# Side-chain replacements in a minibinder against bacterial uridine kinase

The starting design, an 85-residue minibinder, paired its second strand with a strand of bacterial uridine kinase and laid its first helix across the neighboring surface. Every structure and binding effect described here was computed, not measured.

Target sequence: PDRGRTLLAVDGVDGSGKTTFAEELAGVLSRPAVVIHLDRFLNPRAIRYRRGRTSPEGFWLDSYDYAAIVGDVLEPISREGSGWYREACHDLATDSALDLPPVRAPGDAVVIVEGLFLHRDELVSFWDSSIFLDVPFSETARRMARRDGSNPDPEHESMGRY

Starting binder: LEATREGNFTLYRIRLDADDDDEEAAKEQRKLAIEFAKELLKFLNKRYDEDLTEEEREEQDRQLERFQKSFAKAFSSVEFRRRRR

Folding the sequences together gives this model.
Amino acid sequence: PDRGRTLLAVDGVDGSGKTTFAEELAGVLSRPAVVIHLDRFLNPRAIRYRRGRTSPEGFWLDSYDYAAIVGDVLEPISREGSGWYREACHDLATDSALDLPPVRAPGDAVVIVEGLFLHRDELVSFWDSSIFLDVPFSETARRMARRDGSNPDPEHESMGRY
Amino acid sequence: LEATREGNFTLYRIRLDADDDDEEAAKEQRKLAIEFAKELLKFLNKRYDEDLTEEEREEQDRQLERFQKSFAKAFSSVEFRRRRR
Repeated sequence: PDRGRTLLAVDGVDGSGKTTFAEELAGVLSRPAVVIHLDRFLNPRAIRYRRGRTSPEGFWLDSYDYAAIVGDVLEPISREGSGWYREACHDLATDSALDLPPVRAPGDAVVIVEGLFLHRDELVSFWDSSIFLDVPFSETARRMARRDGSNPDPEHESMGRY
Repeated sequence: LEATREGNFTLYRIRLDADDDDEEAAKEQRKLAIEFAKELLKFLNKRYDEDLTEEEREEQDRQLERFQKSFAKAFSSVEFRRRRR
């Protein structure tokens, strides 16, 4: 009965609904579900914007702490891993590092990882499958305009500024 | 719904282009996308069953492909109805 954990990537730009999709999916599964949000692994602003606030290269290279994503989450939560992973390394609201204790993913869990750039070489080998939510740019811009100011990071607007 | 082979896994691109002003169409698209993902996960779970023979795994892959094509038609039907209205 030990099929191990299944890792599903859910990719899409900000405003695509990937967070809602991941949480709704988790809520309808019969297996235990773990949702991982990559915006909890953003680099501090000083690092994220070191190439400028609108740099495409900066957005691709500097947004996330990929070493933490791999070492603290994906390796531990994969089929060969211990199951002990960290839920976040960065608090976006305070722009501060987090040192959370590890938590245990059930051995039969579905792990849904939602974020951007999930097909990077550093990450791509972890997925059992991947879903990309393809939303037209005009619709993503409208969705972002209707969201209140609860998102303190202007980086989610950078897709339209590059 | 489009599928592309990416090395050892399949990437599924799901187009969610219903207008937010048409909440019913948007909810229907998201519901179909959720149902697809739910069934995909069932196929993946069976695919990694250590008791399966290689032939059985290949049959699971073929079943997934047929399922994917059926869902692609359902997705197109929703998109078509929305555009005609």

Binder T10, Y12, I14 and L16 made backbone hydrogen bonds along target S130, F132 and D134. On the helix, A33, I34, A37 and L41 covered a hydrophobic patch around target F21 and L25, while Y48 and D49 reached the target's loops.

## 1. R30Y and A33W

Carrying R30Y and A33W, the complex was predicted to be less stable than with the starting design, which remained the working design. On the helix, Y30 exchanged a salt bridge to target E24 for hydrogen bonds and packing with F21 and E24. W33 touched only target F21, as alanine had. Lost charge pairing or excess bulk may have been responsible.

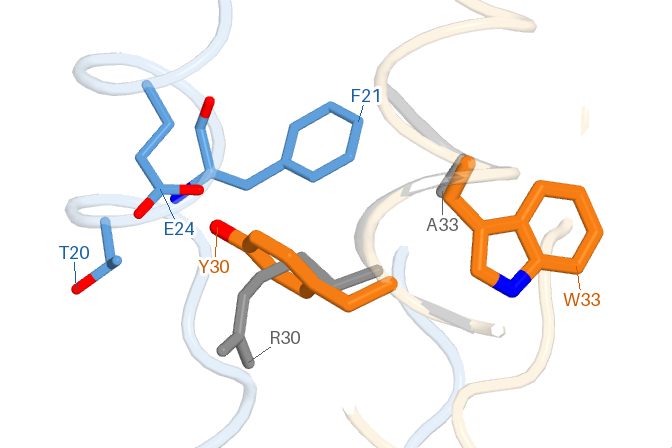
R30Y and A33W beside target T20, F21 and E24, with old side chains gray, new ones orange and target residues blue. Throughout, dashed lines are the polar contacts of just the one model drawn; the discussion ignores those that don't recur across predictions.

## 2. A33I and L41D

With A33I and L41D on the binder, predicted affinity roughly matched the working design's, and neither was kept. I33 still met target F21. D41 lost leucine's contacts with target L8, L25 and V110, but retained L29 and formed a possibly compensating salt bridge with R31.

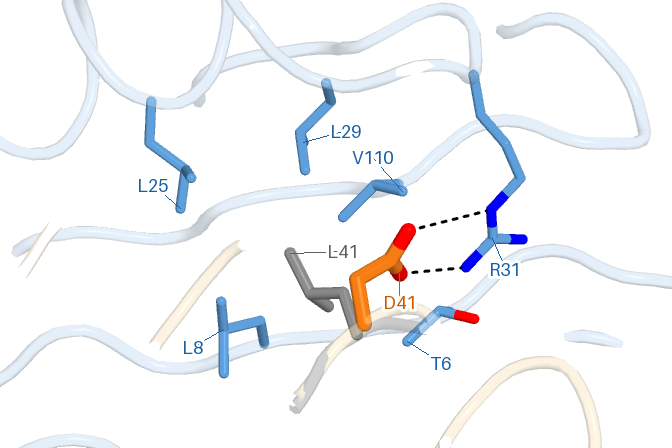
L41D among target L8, L25, L29, R31 and V110.

## 3. F9M, D19T and D49N

The F9M, D19T and D49N variant was predicted to gain affinity and became the working design. On the strand, M9 kept target W127, S129 and S130 but released V124 and D128. In the loop, T19 removed a negative charge near target E139. N49 traded a salt bridge to target R3 for hydrogen bonds to R79 and the G4 and R5 backbone. Reduced repulsion and new hydrogen bonds could both have helped, although no replacement was isolated.

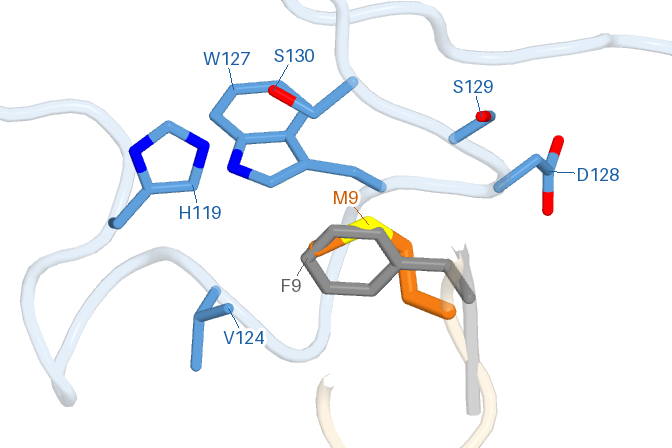
F9M beside target V124, W127, D128, S129 and S130.

## 4. I14T, L16R and N49F

With I14T, L16R and N49F in place, the binder fell far below the working design in the prediction, and the variant was dropped. T14 touched target L133 instead of I131. R16 gained a salt bridge to target D134 but lost backbone pairing there and packing against L133 and V135. F49 could not supply asparagine's side-chain hydrogen bonds. Each position plausibly lost chemistry that suited its surroundings.

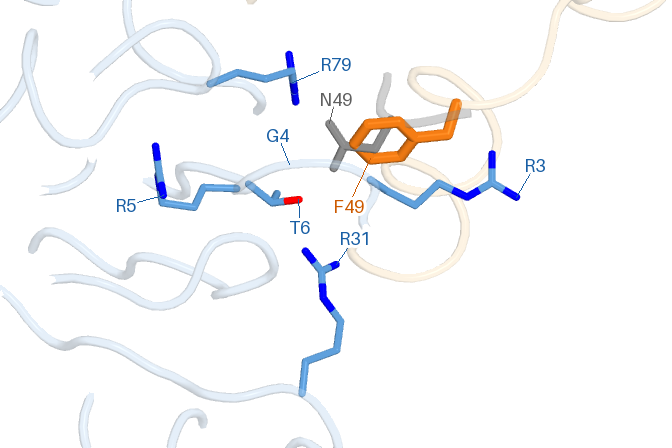
N49F near target R3, G4, R5 and R79.

## 5. R13Y, I14V and L40I

Carrying R13Y, I14V and L40I, the modelled complex appeared less stable, so the working design stood. Y13 still lay against target F132 but lacked the salt bridge to D134. The shorter V14 and the differently branched I40 both lost contact with target I131, perhaps leaving that hydrophobic side chain poorly covered.

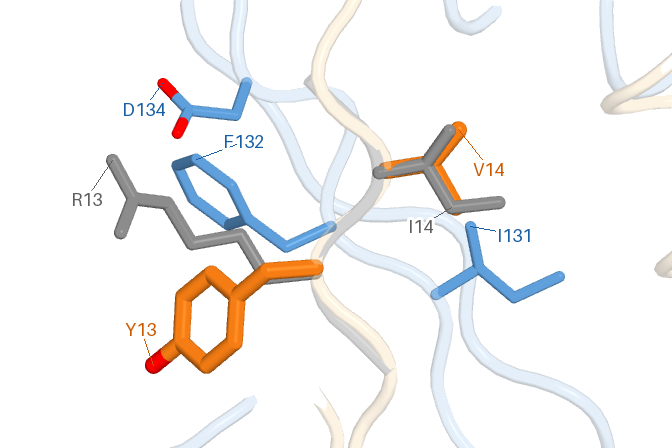
I14V and R13Y along target I131, F132 and D134.

## 6. R15K, L41D and N49D

R15K, L41D and N49D left computed affinity about level with the working design's and were not retained. On the strand, K15 lost a salt bridge to target D134. D41 again swapped hydrophobic contacts for pairing with target R31, while D49 gave up its hydrogen bonds and approached the like-charged target D2. The contacts did not explain why these losses cost so little.

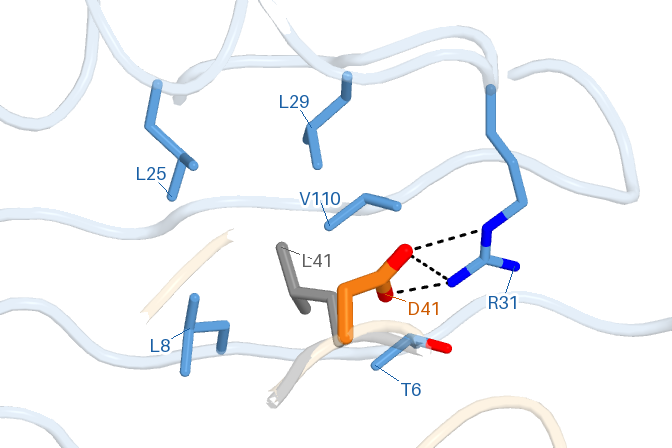
L41D with target L8, L25, L29, R31 and V110.

## 7. R15Y, L16W and A37M

The R15Y, L16W and A37M variant was predicted to lose a great deal of affinity and was discarded. Target D134 lost both its salt bridge to binder position 15 and its backbone bond to position 16. M37 reached additional target residues, L8 and I131, but binder L40 lost I131. The larger side chains may have disturbed a close fit.

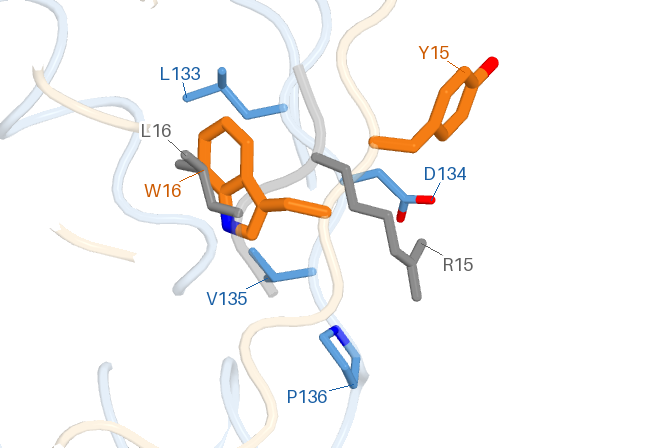
L16W and R15Y beside target L133, D134, V135 and P136.

## 8. A37E and L40A

With A37E and L40A in place, the binder was predicted to underperform the working design by a wide margin, and both were rejected. The variant could not be placed reliably on the target, leaving its contacts unknown. Previously, A37 had faced target F21 and L25, and L40 had covered I131. Burying a charge while removing nearby hydrophobic packing was a plausible cause.

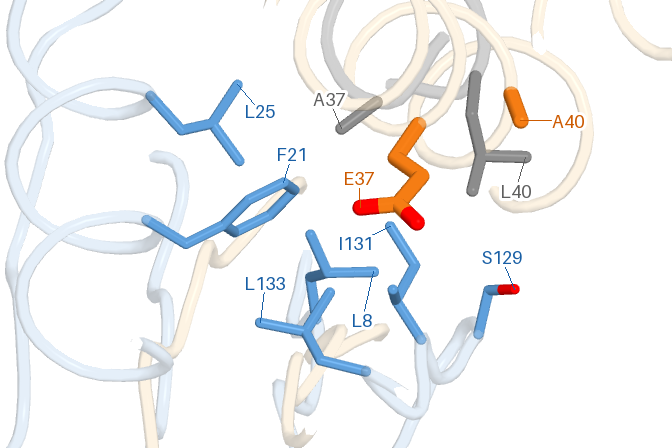
A37E and L40A overlaid on the earlier design's pose, near target F21, L25 and I131.

## 9. R30K and K38L

Carrying R30K and K38L, the modelled complex appeared about as stable as before, leaving the working design unchanged. K30 formed a salt bridge with target E24, which arginine had only grazed in the working design. L38 added target L25 to its V28 contact. These extra helix contacts brought no evident benefit.

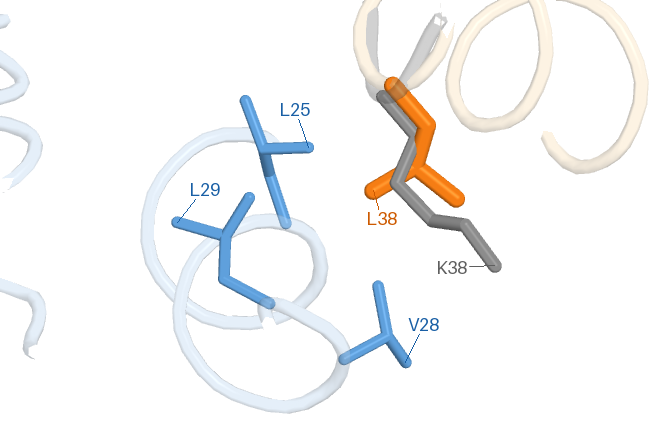
K38L beside target L25, V28 and L29.

## 10. Y12A, D17R and K38R

With Y12A, D17R and K38R on the binder, predicted affinity decreased, and the working design stayed. A12 kept its backbone bond to target S130 but lost the one to F132, suggesting that side chains can influence strand pairing indirectly. R17 lost the loop's contact with target P136, whereas R38 met V28 as lysine had.

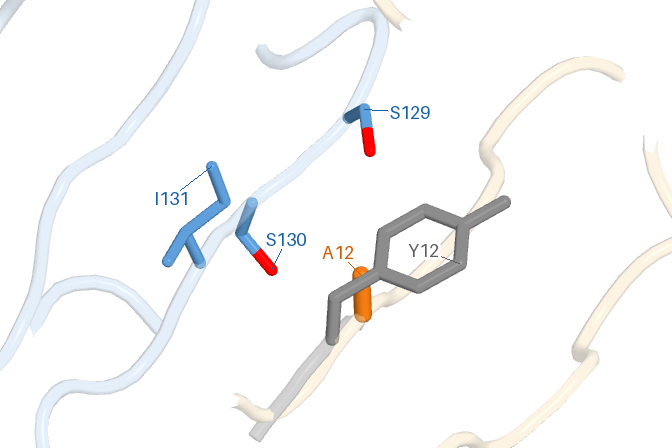
Y12A near target S129, S130 and I131.

## 11. L11T and D20K

The L11T and D20K variant was expected to keep roughly the working design's affinity and was not adopted. The smaller T11 retained target S130 but lost H119. Reversing the charge at loop position 20 exchanged one like-charged target neighbor, E139, for another, R146, perhaps merely relocating the repulsion.

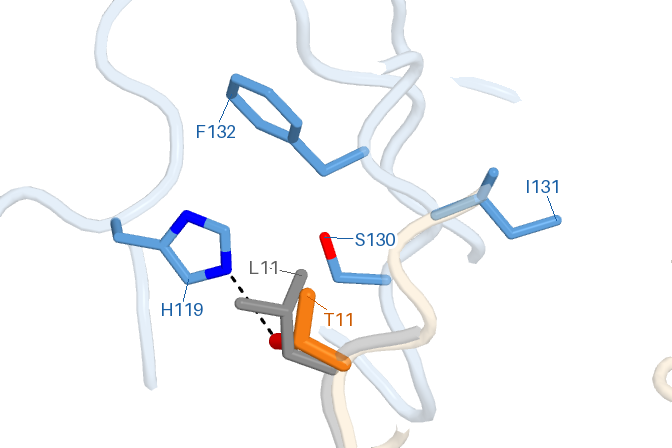
L11T beside target H119, S130, I131 and F132.

## 12. N45R and S70K

With N45R and S70K in place, the binder was predicted to outperform the working design and succeeded it. R45 lay against target R31, as asparagine had, now bringing like charges together. Position 70, on the second helix, had no consistent target contact before or after. Binder F36 newly reached target I131, but the replacements' own contacts did not explain the gain.

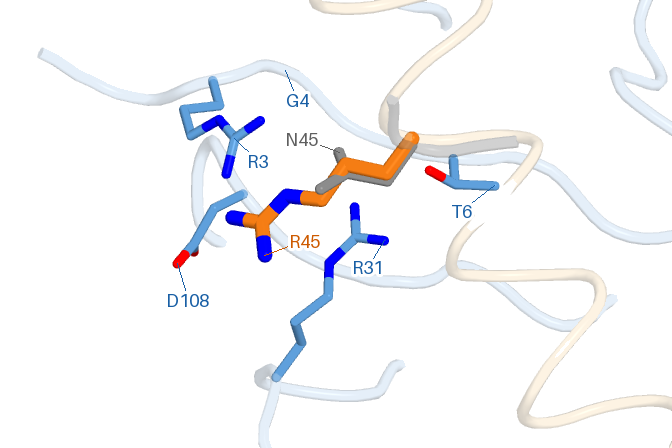
N45R near target R3, R31 and D108.

## 13. R15K and D20E

Carrying R15K and D20E, the complex had about the same predicted stability as the new working design, and neither was kept. Arginine and lysine alike only brushed target D134. E20 preserved aspartate's salt bridge to target R146 and its proximity to E139, consistent with a conservative exchange.

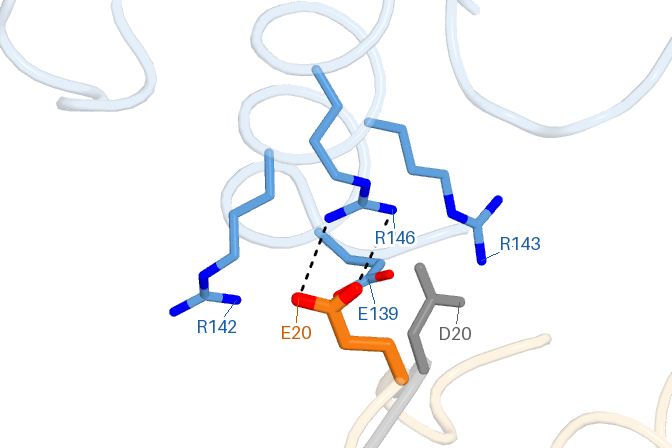
D20E beside target E139, R142, R143 and R146.

## 14. L11H and D20E

L11H and D20E gave a computed affinity close to the working design's and were set aside. H11 replaced packing against target H119 and S130 with a hydrogen bond to S130, while binder T10 lost its backbone pairing there. E20 kept the salt bridge to target R146 and avoided E139. Gains and losses may have balanced.

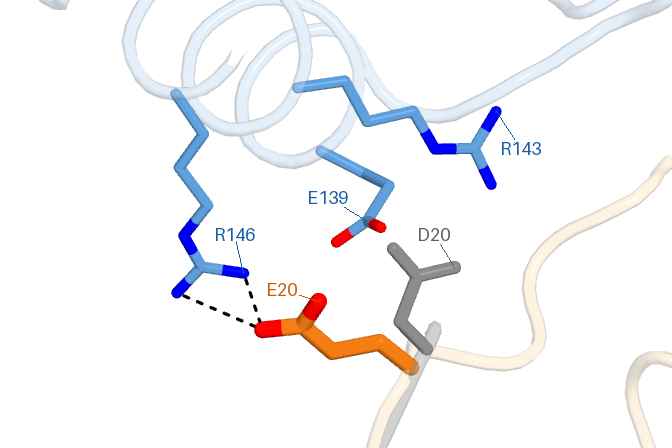
D20E near target E139, R143 and R146.

## 15. D20E and Y48Q

The D20E and Y48Q variant was predicted to lose affinity and was not kept. E20 still paired with target R146. Q48 hydrogen-bonded to target R5 and T6 but lost tyrosine's packing against D128, and binder N49 lost its bonds to target G4 and R79. Because D20E had appeared in two neutral variants, removing the aromatic ring was the likelier cause.

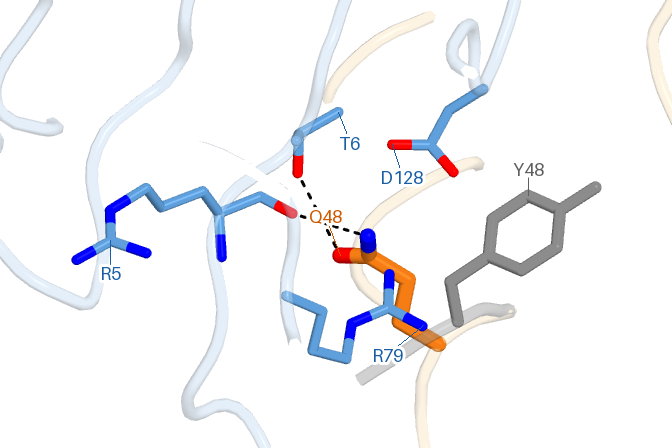
Y48Q among target R5, T6, R79 and D128.

## What the predictions favored

The best design, variant 12, carried F9M, D19T, N45R, D49N and S70K and was predicted to bind far better than the start.

Final binder: LEATREGNMTLYRIRLDATDDDEEAAKEQRKLAIEFAKELLKFLRKRYNEDLTEEEREEQDRQLERFQKKFAKAFSSVEFRRRRR

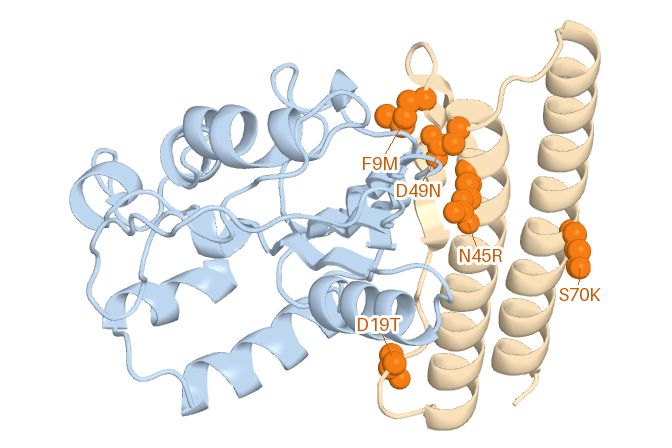
The final complex, with the target pale blue, the binder pale orange and side chains changed from the start as orange spheres.

The predictions favored intact backbone pairing along target S130 to D134, with binder Y12 retained, R13 pairing with D134, and aliphatic I14 and L16 covering target I131, L133 and V135. On the binder helix, they favored a small A37 against target F21 and L25, leucine at 40 over I131, and aromatic Y48 beside polar N49 near target R79. Neutral T19 avoided a like charge near target E139.

Binder positions 11, 20 and 41 appeared more tolerant. The combinations to avoid disrupted positions 14 and 16 or put bulk or charge at 37, and additional contacts alone did not ensure a predicted gain. Since every variant combined replacements, these single-position preferences remained inferences.